User: The target is the YcgL domain of the putative HAD-like hydrolase Noc_2718 from Nitrosococcus oceani: QSCAIYRSCKRNDSYLYVESQDDFSRVPGKLLEMLGKLEFVMRLELRPEISLAQANTREVMQMLREKGYFLQLSSREYRRS

The starting antibody Fv, with heavy (H:) and light (L:) chains each numbered sequentially, is: VH: QVQLQESGPGLVKPSETLSLTCTVSGFLISFNPWHWVRQAPGKGLEWLGVISDDGSTKYNTPFTSRLTISVDTSKNQFSLKLSSVTAADTAVYYCARRPLTYFDHWGQGTLVTVSS VL: EIVLTQSPDFQSVTPKEKVTITCRASQSIDMALHWYQQKPDQSPKLLIKHATALESGIPSRFSGSGSGTDFTLTINSLEAEDAATYYCQQNLISPATFGQGTKLEIK

Reply: Every structure, gain, loss and neutral effect here is computed rather than measured.

User: What does H:Pro33Leu + H:Arg98Tyr do?

Reply: Predicted binding is reduced relative to the start. Both original residues rest against target Ala53. The variant cannot be placed reliably on the target, so its contacts cannot show which mutation is responsible.

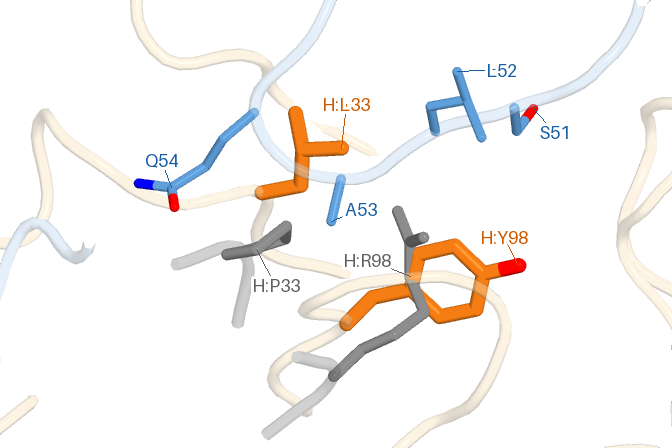
H:Pro33Leu + H:Arg98Tyr near target Ser51 to Gln54, with old side chains gray, new ones orange and target residues blue. In every panel, a dashed line is a polar contact in that particular model; some don't hold up in repeat predictions, and the text doesn't count them.

User: What about H:Phe31Asn + L:Asp30Tyr?

Reply: This is a slightly better predicted binder and becomes the best design so far. H:Phe31 lies against target Ser75 and Arg76; asparagine keeps the Ser75 contact and adds a backbone hydrogen bond with target Gln54. L:Tyr30 still touches target Leu44, but gives up aspartate's salt bridge to Arg47 and hydrogen bond to the Glu45 backbone. Neither mutation can take the credit alone.

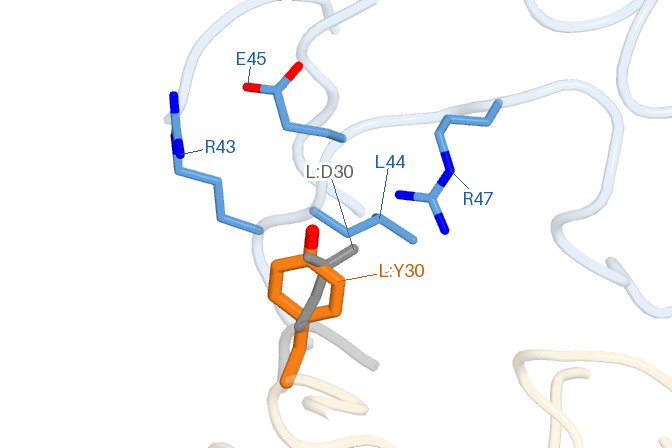
L:Asp30Tyr beside target Leu44, Glu45 and Arg47.

User: On that background, how does H:Pro33Tyr + H:Tyr102Trp fare?

Reply: It is predicted to bind far worse. Beforehand, H:Pro33 contacts target Ala53 and Gln54, and H:Tyr102 hydrogen-bonds to target Tyr15. The larger rings may crowd these sites, but there is no dependable model of the complex to confirm it.

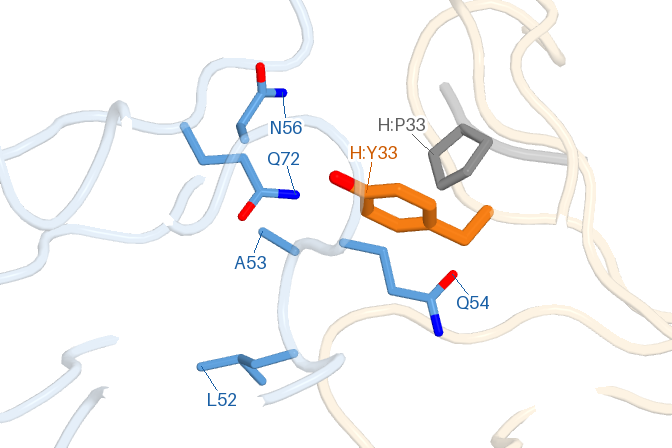
H:Pro33Tyr with target Ala53, Gln54 and Gln72.

User: And H:Arg98Thr + L:Ile93Arg?

Reply: Predicted binding is essentially unchanged, and the pair is not kept. H:Thr98 loses arginine's hydrogen bond to target Ser51 and only grazes Ala53. L:Arg93 retains isoleucine's contact with target Ile50, loses Glu49 and brings a positive charge near target Arg47. New contacts, including a backbone hydrogen bond between L:Ser94 and target Ser51, may offset these costs.

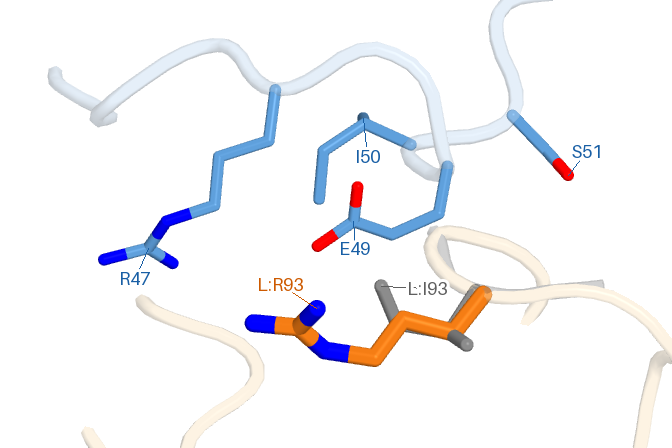
L:Ile93Arg among target Arg47, Glu49 and Ile50.

User: What happens with L:Thr52Tyr?

Reply: Predicted binding is improved, making this the best design so far. Threonine has no consistent contact with the target, whereas tyrosine hydrogen-bonds to the backbone of target Phe40, in a strand. The longer side chain probably carries its hydroxyl across a gap that threonine cannot span.

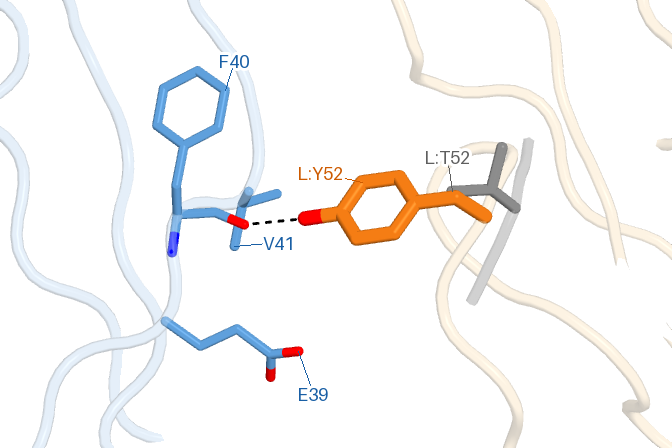
L:Thr52Tyr beside target Glu39, Phe40 and Val41.

User: How does H:Asp104His compare?

Reply: It is a poorer predicted binder. H:Asp104 sits near target Asp13, so removing a like charge might seem helpful. However, histidine finds no stable partner, the binder shifts, and backbone hydrogen bonds with target Gln54 and Ser75 give way to other contacts. The aspartate may help hold the binder's loops in position.

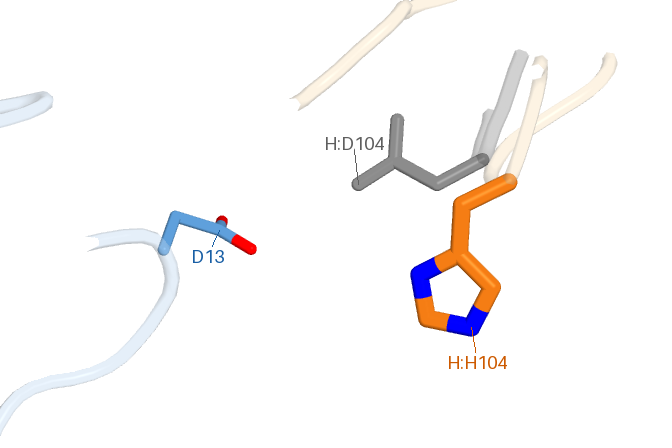
H:Asp104His and target Asp13.

User: What about H:Thr101His?

Reply: Predicted binding is greatly reduced. Threonine only brushes target Ser51, and the variant has no reliable bound arrangement. So slight a contact does not explain the loss; perhaps the loop cannot accommodate a ring here.

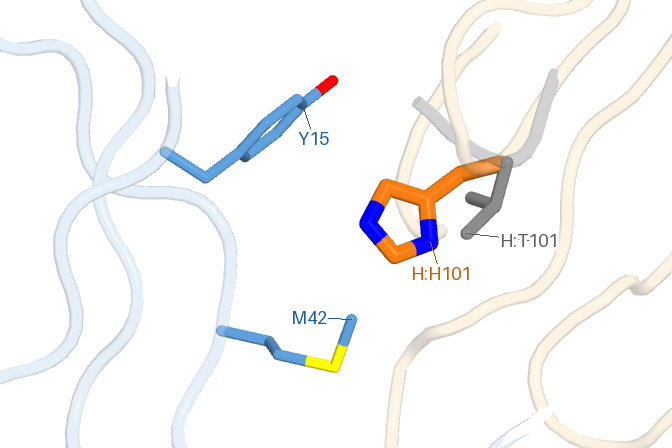
H:Thr101His near target Tyr15 and Met42, with the old binder overlaid on the new pose.

User: And H:Asn31Arg + H:Pro99Asn?

Reply: This is predicted to bind about equally well, so the best design so far stands. H:Arg31 keeps the backbone hydrogen bond with target Gln54 and adds a hydrogen bond to Ser75. H:Asn99 exchanges proline's backbone hydrogen bond with target Gln72 for bonds to Asp13 and Tyr15. Meanwhile, H:Phe27 and H:Leu28 lose contacts, so gains and losses may cancel.

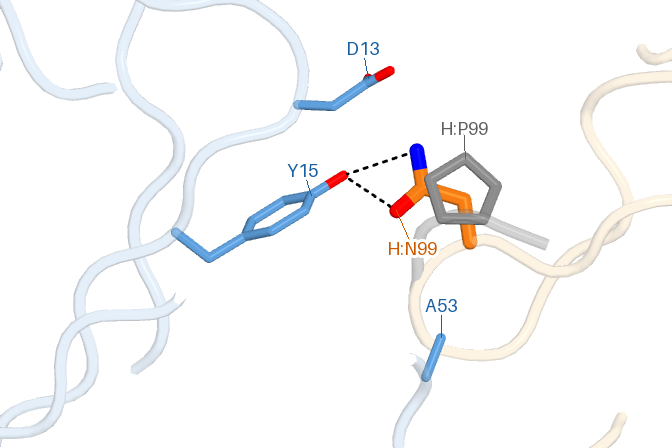
H:Pro99Asn with target Asp13, Tyr15 and Ala53.

User: What does H:Arg98Val + L:Tyr30Glu do?

Reply: The variant is predicted to bind worse. Valine's side chain cannot reproduce arginine's hydrogen bond to target Ser51. L:Glu30 touches target Leu44 as tyrosine does, but also meets the acidic Glu45. Since threonine at H:98 loses the same bond in a neutral variant, glutamate may be the costlier change, though neither is isolated.

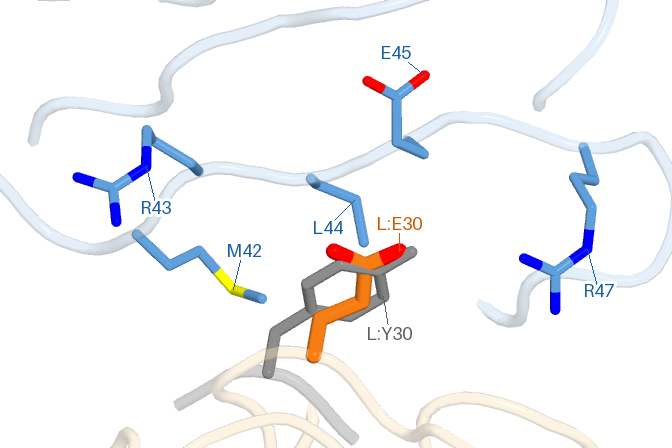
L:Tyr30Glu near target Leu44, Glu45 and Arg47.

User: How about H:Phe27Asp + L:Leu92Phe?

Reply: It is a far poorer predicted binder. In the best design so far, H:Phe27 leans on target Arg76, while L:Leu92 touches target Ile50 and pairs backbone to backbone with Ser51. A bulkier ring at L:92 could disturb that pairing, but the variant's placement is too uncertain to tell.

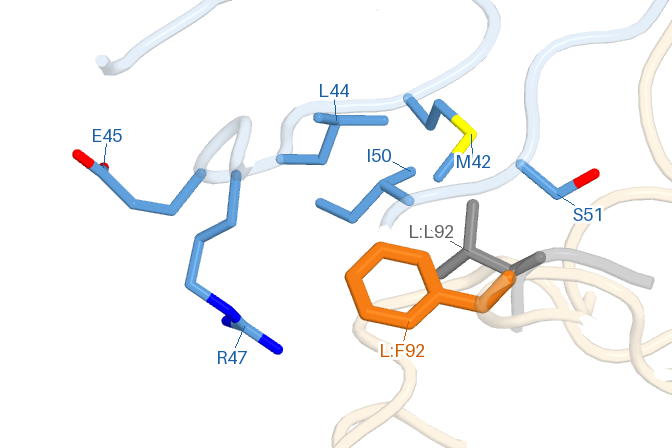
L:Leu92Phe among target Leu44, Ile50 and Ser51.

User: What comes of H:Pro33Asp + H:Asp53Phe?

Reply: This pair is predicted to bind better and joins the best design so far. H:Asp33 preserves proline's contact with target Ala53 and adds a hydrogen bond to the Gln54 backbone. H:Asp53 scarcely reaches target Gln54, whereas phenylalanine lies against both Gln54 and Ala55. A small polar group and a broad ring plausibly complement this target loop, though their separate contributions are unknown.

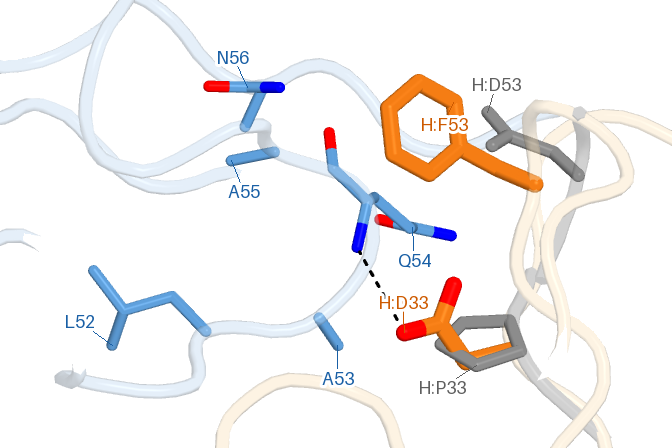
H:Pro33Asp + H:Asp53Phe along target Leu52 to Asn56.

User: And H:Leu28Ser + L:Ile93Ser?

Reply: Predicted binding is reduced. H:Ser28 trades leucine's glancing contact with target Ser75 for one with Arg79. L:Ser93 loses isoleucine's packing against target Glu49 and Ile50. Arginine at L:93 keeps the Ile50 contact in a neutral variant, which suggests that reaching this hydrophobic residue matters.

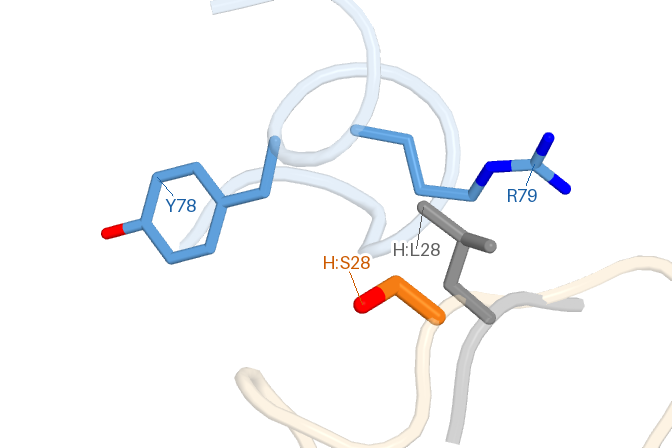
H:Leu28Ser beside target Tyr78 and Arg79.

User: What about L:Tyr30Glu + L:Tyr52Ser?

Reply: Predicted binding is sharply reduced. L:Glu30 stays against target Leu44 and gains a hydrogen bond to the Glu45 backbone, but L:Ser52 loses tyrosine's bond to target Phe40. The backbone pairing of H:Leu100 with target Ala53 also disappears. Serine, like threonine, seems too short at L:52, although glutamate may share the blame.

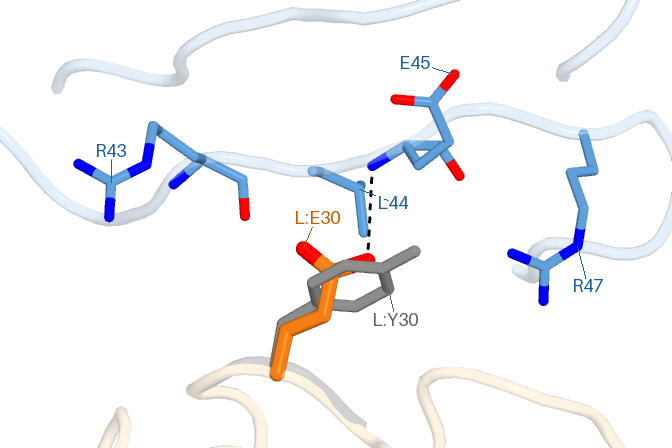
L:Tyr30Glu with target Arg43, Leu44, Glu45 and Arg47.

User: How does H:Phe27Ser fare?

Reply: It is predicted to bind worse. Phenylalanine only skims target Asp13, Ser75 and Glu77, and serine makes similarly faint contacts with Ser75 and Arg76. These explain little, but H:Asn31 loses its backbone hydrogen bond with target Gln54, so the ring may support the shape of its own loop.

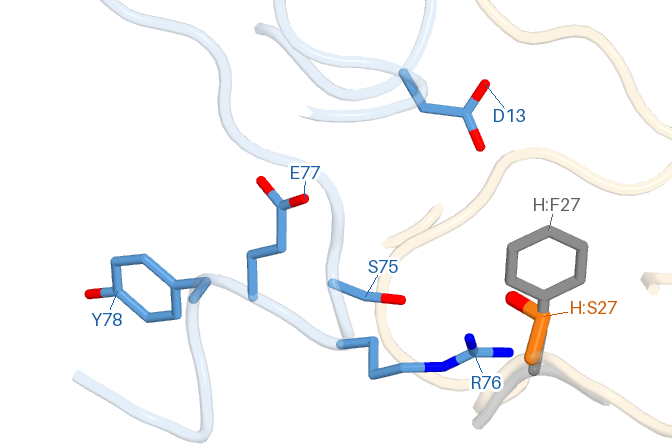
H:Phe27Ser near target Asp13 and Ser75 to Tyr78.

User: What does H:Asn31Arg + H:Pro99Asn do on the present background?

Reply: Here predicted binding is improved, and the pair is kept. H:Arg31 retains the backbone hydrogen bond with target Gln54 but not asparagine's contact with Ser75. H:Asn99 again swaps the bond with target Gln72 for bonds to Asp13 and Tyr15, while H:Tyr102 loses its own bond to Tyr15. This time H:Asp33 also settles against target Gln54, and H:Arg98 against Ser51 and Leu52. The pair is neutral without H:Pro33Asp + H:Asp53Phe, so those mutations may prepare a closer fit to this loop.

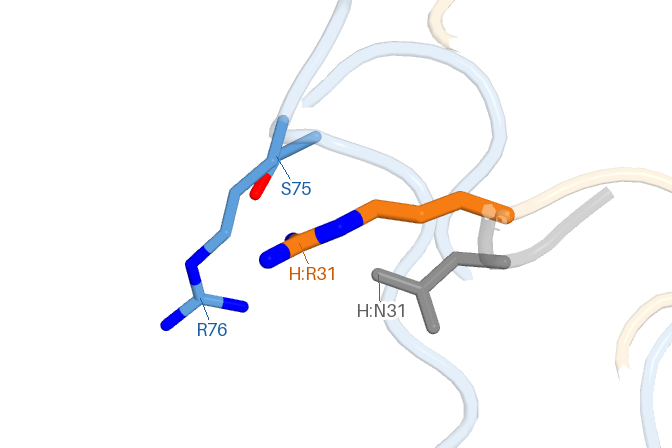
H:Asn31Arg beside target Ser75 and Arg76.

User: Which design is best overall?

Reply: It carries H:Phe31Arg + H:Pro33Asp + H:Asp53Phe + H:Pro99Asn + L:Asp30Tyr + L:Thr52Tyr. Its interface is modelled confidently, and it is predicted to bind far better than the start.

Its sequence is: VH: QVQLQESGPGLVKPSETLSLTCTVSGFLISRNDWHWVRQAPGKGLEWLGVISFDGSTKYNTPFTSRLTISVDTSKNQFSLKLSSVTAADTAVYYCARRNLTYFDHWGQGTLVTVSS VL: EIVLTQSPDFQSVTPKEKVTITCRASQSIYMALHWYQQKPDQSPKLLIKHAYALESGIPSRFSGSGSGTDFTLTINSLEAEDAATYYCQQNLISPATFGQGTKLEIK

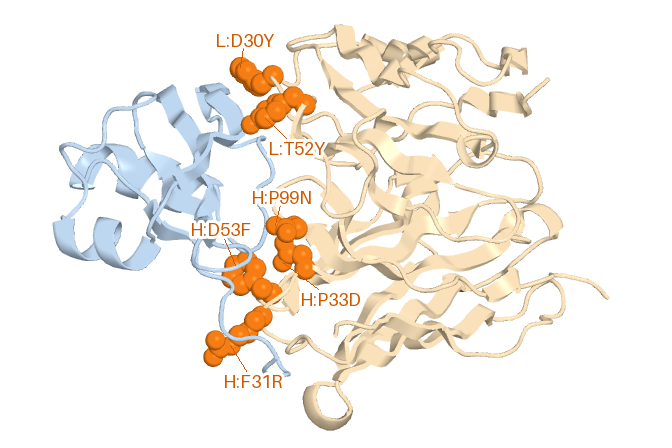
The whole final complex, with the target pale blue, the binder pale orange and side chains that differ from the start as orange spheres.

User: What does this target want from a binder?

Reply: Along the target's strands, the predictions favor a long hydrogen-bonding side chain at L:52, where tyrosine reaches the backbone of target Phe40 and Val41. This is the only gain traced to a single mutation. Nearby, L:His50 and L:Ala32 cover target Met42, and L:Tyr30 covers Leu44.

On the target loop from Glu49 to Ala55, they favor aliphatic packing from L:Leu92 and L:Ile93, a small hydrogen-bond acceptor at H:33 together with an aromatic ring at H:53, and hydrogen bonds from H:Arg31, H:Asn32 and H:Arg98. Target Asp13 takes a salt bridge from H:Arg97 and, along with Tyr15, hydrogen bonds from the amide of H:Asn99.

The predictions disfavor histidine at H:101 or H:104 and serine at H:27, even though the original residues make little favorable contact there. From paired mutations, and so less certainly, they also argue against bulky residues at H:33, phenylalanine at L:92, glutamate at L:30 and serine at L:52 or L:93.